Interviewer: The target is cytidine deaminase: MLCRKAEEALENAYCPYSKYRVGAAVMTGSGKVYTGCNIENSSYGASNCGERTAVFNAVSSGERNLTAIAVFTDIGNPPPFPCGICRQVLSEFCGGDTPVIVFDGEKSVYNLTLEELLPYSFELKSES

The starting nanobody, numbered sequentially along its chain, is: QVQLVESGGGLVQPGGSLRLSCAASGFTIEDNFMTWVRQAPGKGPEWIADIILDYEYNRDDSTKGRFTISRDNAKNTLYLQMTSLKPEDTALYYCTALVFGLPEYYGPRTYRGPGTQVTVSS

Predicted structure:
Amino acid sequence: MLCRKAEEALENAYCPYSKYRVGAAVMTGSGKVYTGCNIENSSYGASNCGERTAVFNAVSSGERNLTAIAVFTDIGNPPPFPCGICRQVLSEFCGGDTPVIVFDGEKSVYNLTLEELLPYSFELKSES
Amino acid sequence: QVQLVESGGGLVQPGGSLRLSCAASGFTIEDNFMTWVRQAPGKGPEWIADIILDYEYNRDDSTKGRFTISRDNAKNTLYLQMTSLKPEDTALYYCTALVFGLPEYYGPRTYRGPGTQVTVSS
């Protein structure tokens, strides 16, 4: 379900500049799956990656806890490992042990945790 | 209830072949992350290969080209085809599943089977 939803979401990608389509899906603590695809902009800083789009769909629908993430491209190289900004966005809503499944058009699949993608992420601490 | 049951192990001569099976119940293996793992006595686990949907990854260089992961969705069964077996392939072989959600709970859980013994010797 999760990975198949990520595959399907790729079809709606808007990526005229990179030609690198990404579909993503996130599962939440309520058991729902939300999808996203990359949405590029001619001003590159305004572009939005597929996994971030999926997270925004989930959170704007009232979800706060992500339990699994899948990211897919139909192109084999490079695999669609989340970028630093997307890793940081994910870490806001789930812990380091959260599975991140990455798969590509060369029929490869990788099972990682968020911590394996973000070994040096920062957390804001409340001082008491 | 999630259950994984391996079969197909046994004693085989060097250079021989075996096909291991992992019968799954309680979830659909196609939609979930499936892995073959082996563990020899006194050694840590060695991850051999992974599969989900039509996507796979051969993790273990020592078995690459000799071992092939596959599945039969109609039988909900995972396979490991092993060829050119060597004495160092002697181990307990088991499958694992990362299951992304079941009716009883929402969230990933990992399951493993009891394993099937493969012994390669003259």
């Amino acid at each position: 379900m999760l990975c198949r939803k990520a595959e399907e979401a790729l079809e709606n990608a808007y990526c005229p500049y990179s030609k690198y389509r990404v579909g993503a899906a996130v599962m939440t603590g309520s058991g729902k799956v939300y999808t996203g695809c990359n949405i590029e902009n001619s001003s590159y800083g305004a572009s939005n990656c597929g996994e971030r789009t999926a997270v925004f769909n989930a959170v704007s629908s009232g979800e706060r806890n992500l339990t699994a993430i899948a990211v897919f491209t139909d192109i084999g190289n490079p695999p669609p490992f989340p970028c630093g900004i997307c890793r940081q966005v994910l870490s806001e809503f789930c812990g380091g042990d959260t599975p991140v499944i990455v798969f590509d058009g060369e029929k490869s699949v990788y099972n990682l945790t968020l911590e394996e993608l973000l070994p040096y992420s920062f957390e804001l601490k409340s001082e008491s | 209830q999630v259950q994984l049951v391996e079969s197909g192990g046994g004693l085989v001569q060097p250079g021989g072949s075996l096909r291991l099976s992992c019968a799954a119940s309680g979830f659909t293996i196609e939609d979930n992350f499936m892995t073959w793992v082996r563990q020899a006595p006194g050694k840590g686990p060695e991850w051999i290969a992974d599969i989900i949907l039509d996507y796979e990854y051969n993790r273990d260089d020592s078995t690459k080209g000799r071992f092939t992961i596959s599945r039969d969705n109609a039988k909900n069964t995972l396979y490991l085809q092993m060829t050119s077996l060597k004495p160092e392939d002697t181990a307990l072989y088991y499958c694992t599943a990362l299951v992304f959600g079941l009716p009883e709970y929402y969230g990933p859980r990992t399951y493993r089977g009891p394993g099937t013994q493969v012994t390669v010797s003259s």

Designer: Every structure and binding effect here is computed rather than measured.

Interviewer: I'm curious whether changing the binder's Y to V at position 55 and Y to F at position 106 leaves the target bound more firmly.

Designer: No, less firmly, by prediction. In CDR2, Y55 hydrogen-bonds to the target's E7 and rests against F72, F103, D104, K107 and V109. In CDR3, Y106 meets the target's G31. The variant cannot be placed reliably, and neither change can be blamed alone. The starting design remains our template.

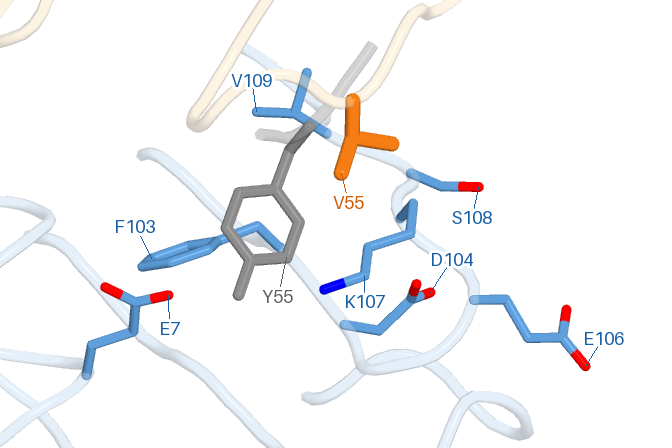
Y to V at position 55, overlaid on the earlier pose near target E7, F103 and V109, with the old side chain gray, the new orange and target residues blue. In every panel, a dashed line is a polar contact in that particular model; the text counts only contacts that most of the models share.

Interviewer: So if I introduce L to F at position 53, does binding go down?

Designer: Yes, predicted binding drops. L53, in CDR2, lies against C3 and R4 on a target helix. The variant's pose is uncertain, but a rigid ring may be too bulky there.

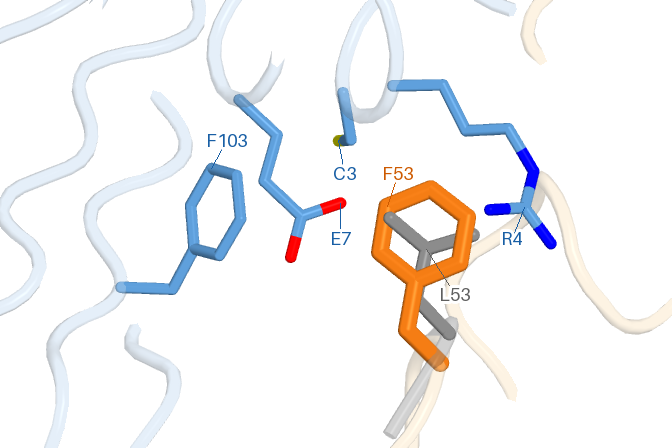
L to F at position 53, with target C3, R4, E7 and F103.

Interviewer: Does Y to R at position 55 improve complementarity with the target?

Designer: No, modelled binding worsens. There is no dependable pose to inspect, though arginine probably cannot reproduce the tyrosine ring's broad packing.

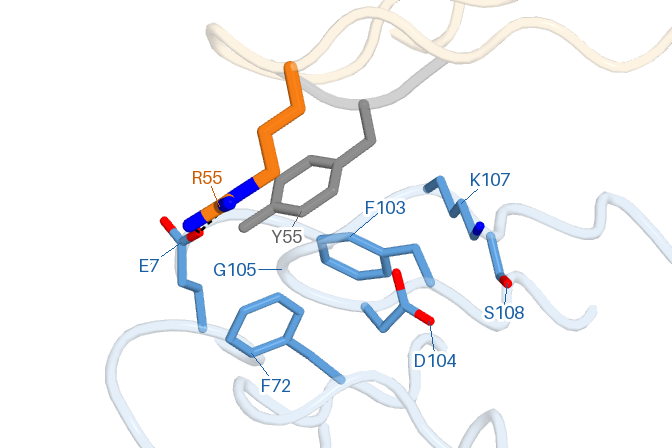
Y to R at position 55, with target E7, F72 and F103.

Interviewer: Would Y to Q at position 106 hold the target more firmly than the template does?

Designer: Yes, more firmly in the prediction, so this becomes the template. Tyrosine leans on the target's G31, whereas glutamine only grazes T28, G29 and T67. The binder's F33 also gains packing against target I101. A slimmer polar side chain beside that target loop may let the binder settle better.

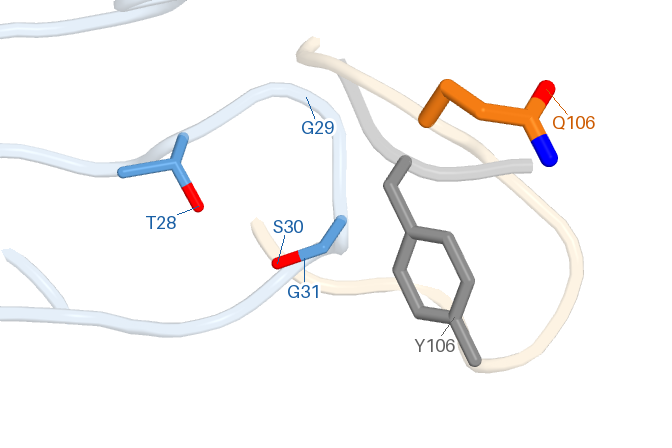
Y to Q at position 106, with target T28, G29, S30 and G31.

Interviewer: If I introduce E to S at position 56, does binding go down?

Designer: No, it is expected to hold about steady, and the template keeps E56. This CDR2 residue bonds backbone to backbone with the target's K107 and V109. Serine retains only the K107 bond, at little apparent cost.

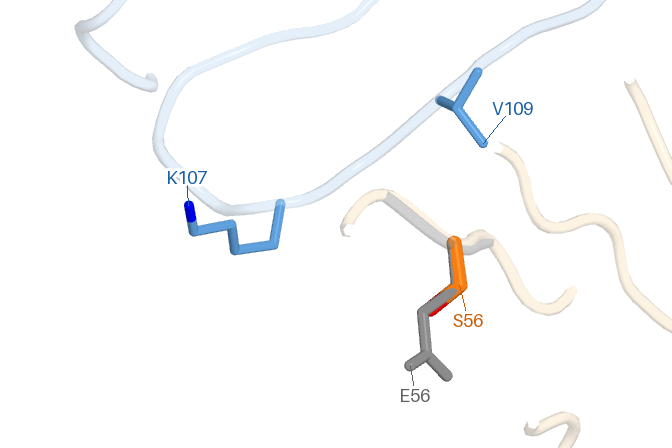
E to S at position 56, with target K107 and V109.

Interviewer: Do F to L at position 33 and Y to R at position 55 improve the fit?

Designer: No, computed binding worsens greatly. In the template, F33 of CDR1 covers the target's I101, V109 and N111, while Y55 reaches from helix to strands. Disturbing both patches may remove too much support, but the new contacts are unresolved.

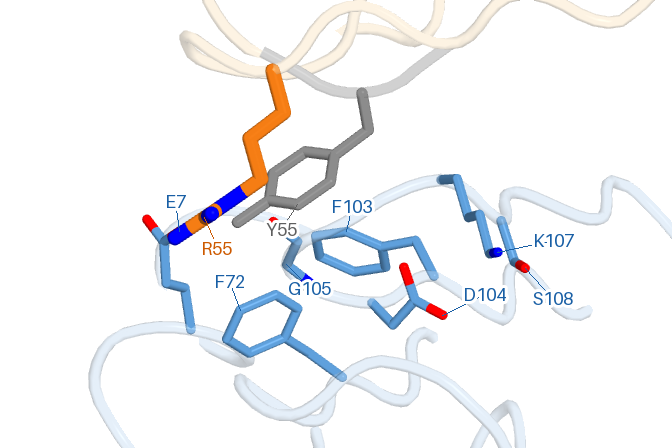
Y to R at position 55, with target E7, F72, F103 and K107.

Interviewer: I wonder whether Y to R at position 55 alone gives a firmer hold, now that Q106 is present.

Designer: No, the predicted hold is again weaker. Arginine forms a salt bridge with the target's E7 and still meets F72, but loses the packing against F103, D104, K107 and V109. Pairing charges apparently does not repay that loss.

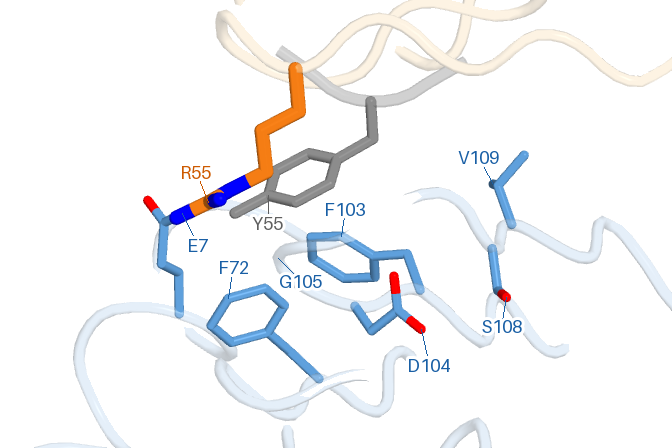
Y to R at position 55, with target E7, F72, F103 and V109.

Interviewer: So with F to L at position 33 and Y to T at position 57, does binding fall?

Designer: No, predicted binding rises, and both changes join the template. L33 keeps the target's I101 and N111 but releases V109. In CDR2, Y57's packing against target V109 and Y110 gives way to a threonine hydrogen bond with the V109 backbone. The binder's D50 also gains a hydrogen bond to target N111. Smaller residues may let polar groups approach this strand, though neither change earns separate credit.

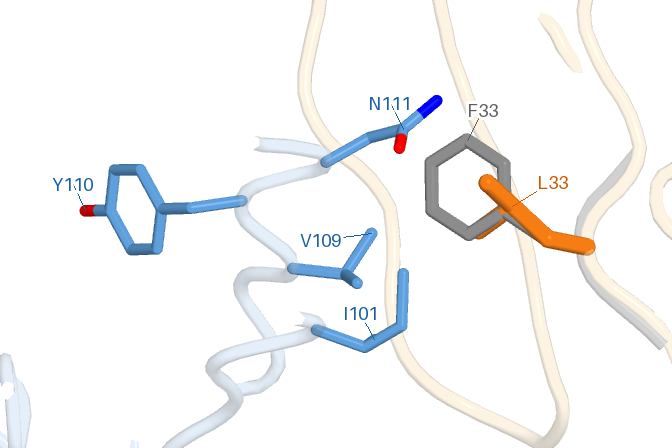
F to L at position 33, with target I101, V109, Y110 and N111.

Interviewer: Does R to Q at position 59 improve complementarity?

Designer: No, modelled binding is far worse. R59, in CDR2, only brushes the target's N111, and glutamine makes no lasting contact. Elsewhere, the binder's D50 loses its bond to N111 and Y55 leaves target V109, although D31 gains a backbone bond to target M1 and T57 packs against V109. Arginine may help organize its neighbours.

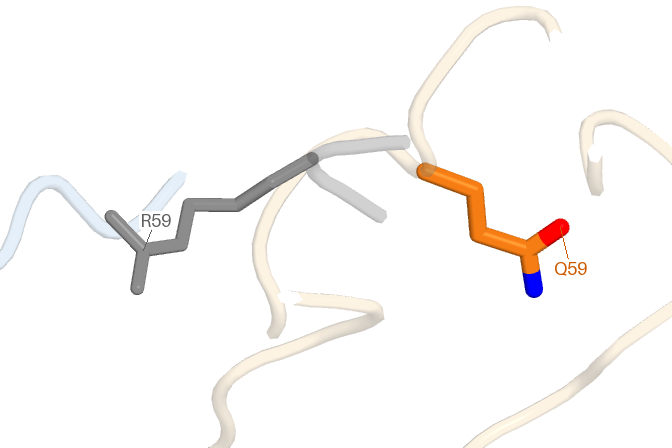
R to Q at position 59, with the old binder overlaid on the new pose and no target residue near enough to draw.

Interviewer: I'd like to know whether Y to H at position 55 secures the target more firmly.

Designer: No, less firmly, as computed. Histidine keeps the packing against target F103, K107, S108 and V109 and adds a hydrogen bond to the D104 backbone. However, it loses E7 and F72, probably because the smaller ring lacks tyrosine's reach.

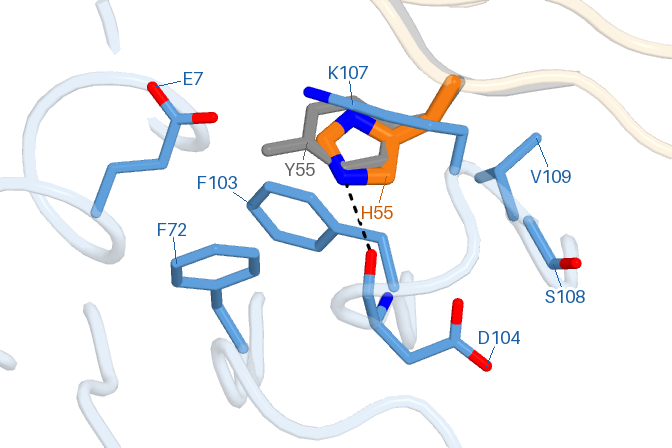
Y to H at position 55, with target E7, F72, F103 and D104.

Interviewer: If I introduce D to H at position 50 and I to Y at position 51, does binding go down?

Designer: Yes, it is predicted to drop. In CDR2, H50 trades aspartate's hydrogen bond with target N111 for packing against V109. I51 skims that valine, while Y51 has no stable partner on the target. Despite new contacts from the binder's T57 and F100, Y55 loses some packing and E56 loses its backbone bond. The pair may shift CDR2 along the target strand.

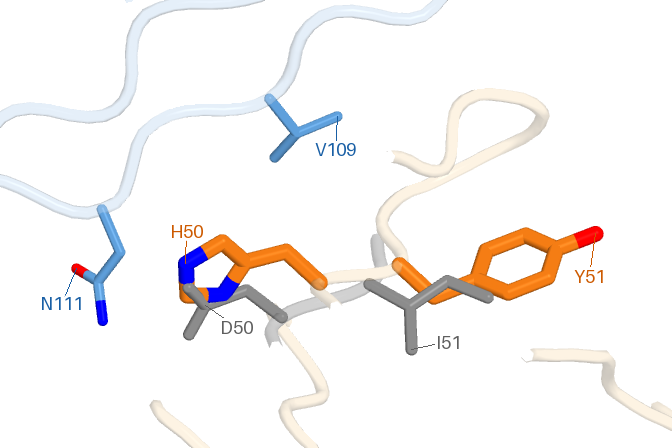
D to H at position 50 and I to Y at position 51, with target V109 and N111.

Interviewer: Do L to K at position 53 and Y to I at position 55 make a better match?

Designer: No, expected binding worsens sharply, and no trustworthy pose emerges. Lysine may bring positive charge beside the target's R4, where leucine packs, and isoleucine has no hydroxyl for E7. Their separate costs are unknown.

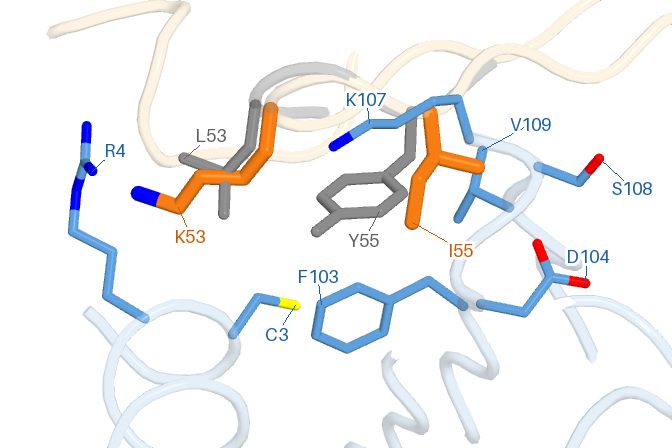
L to K at position 53 and Y to I at position 55, overlaid on the earlier pose near target C3, R4 and F103.

Interviewer: Is the target bound more firmly with R to I at position 59?

Designer: No, less firmly in the model. Arginine's light touch on target N111 disappears, as does the binder's Q106 packing against target S30. These small differences do not fully explain the result.

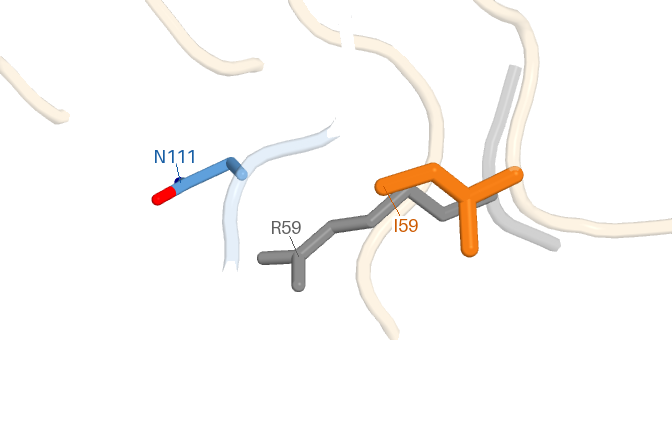
R to I at position 59, with target N111.

Interviewer: So if I make D to T at position 50 and T to F at position 57, does binding decline?

Designer: Yes, predicted binding drops steeply. T50 lies against target V109, and F57 against K107, S108 and V109, but the hydrogen bonds to N111 and the V109 backbone vanish. The binder's D31 also loses its salt bridge to target R4, and Y55 loses some packing. Added bulk seems a poor substitute for those polar bonds.

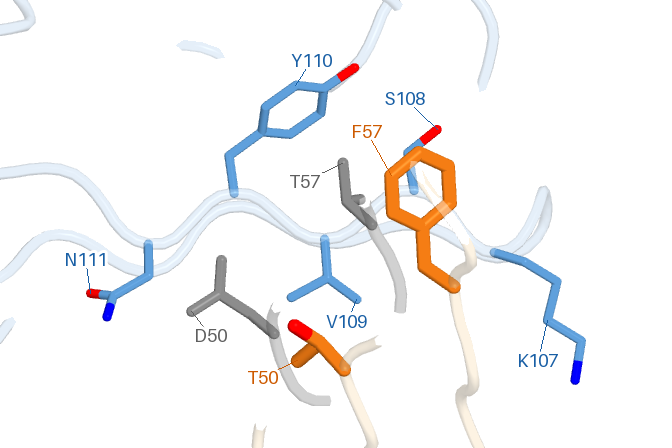
D to T at position 50 and T to F at position 57, with target K107, S108, V109 and N111.

Interviewer: Does F to Y at position 100 improve the interface?

Designer: No, computed binding is much worse. F100, in CDR3, sits against the target's L2 and A68. Tyrosine keeps both and adds M27, while the binder's Q106 loses target S30. The contacts hardly explain so large a fall, but burying a hydroxyl in this nonpolar patch may be costly.

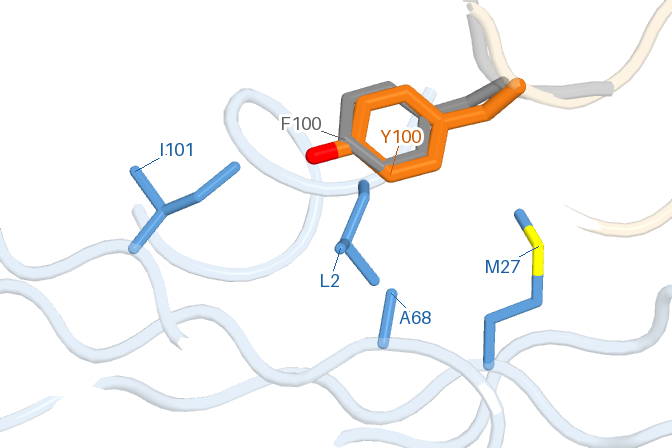
F to Y at position 100, with target L2, M27, A68 and I101.

Interviewer: I'm curious whether Y to N at position 55 tightens the hold.

Designer: No, the predicted hold is far weaker. Asparagine hydrogen-bonds to the backbone of target D104 and S108 and keeps much of the strand packing. Like histidine, it loses E7 and F72, and the binder's L53 picking up E7 does not appear to compensate.

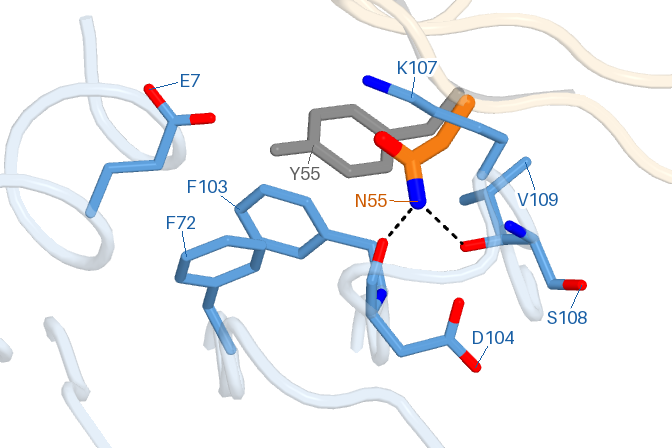
Y to N at position 55, with target E7, F72, D104 and S108.

Interviewer: If I introduce E to S at position 56 on the current template, does binding go down?

Designer: No, modelled binding goes up, and the change is kept. The backbone bond to target K107 persists, and the binder's Q106 gains packing against target G31. This change is roughly neutral without L33 and T57, so its benefit seems to depend on context. The local contacts do not show why.

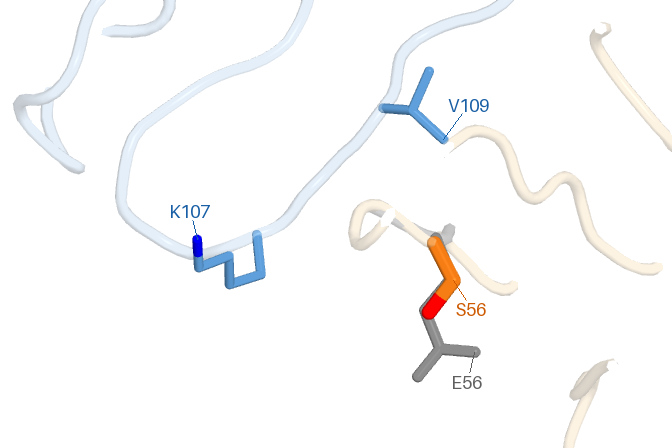
E to S at position 56, with target K107 and V109.

Interviewer: Which variant comes out best overall?

Designer: The one combining L33, S56, T57 and Q106. It is predicted to bind far better than the start, with moderate confidence in its interface: QVQLVESGGGLVQPGGSLRLSCAASGFTIEDNLMTWVRQAPGKGPEWIADIILDYSTNRDDSTKGRFTISRDNAKNTLYLQMTSLKPEDTALYYCTALVFGLPEYQGPRTYRGPGTQVTVSS

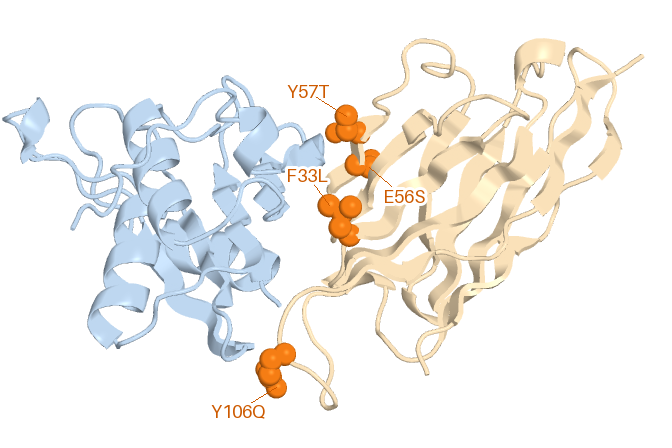
The whole final complex, with the target pale blue, the binder pale orange and side chains differing from the start as orange spheres.

Interviewer: What does this target want from a binder?

Designer: The predictions favor tyrosine at binder position 55, bonding to target E7 while packing against F72 and F103. They favor acidic residues at 30 and 31 facing target R4, aliphatic ones at 52 and 53 against C3, and phenylalanine at 100 on the nonpolar patch of L2, M27 and A68.

Along the target's K107 to N111 stretch, they favor hydrogen bonds from the binder's D50, T57 and the S56 backbone, with L33 packing alongside. Arginine is preferred at 59, where it ultimately bonds to the target's N111 backbone, and glutamine at 106, beside S30 and G31.

They argue against replacing the binder's Y55 or R59, putting phenylalanine at 53, adding a hydroxyl at 100, or trading the strand's hydrogen bonds for bulk.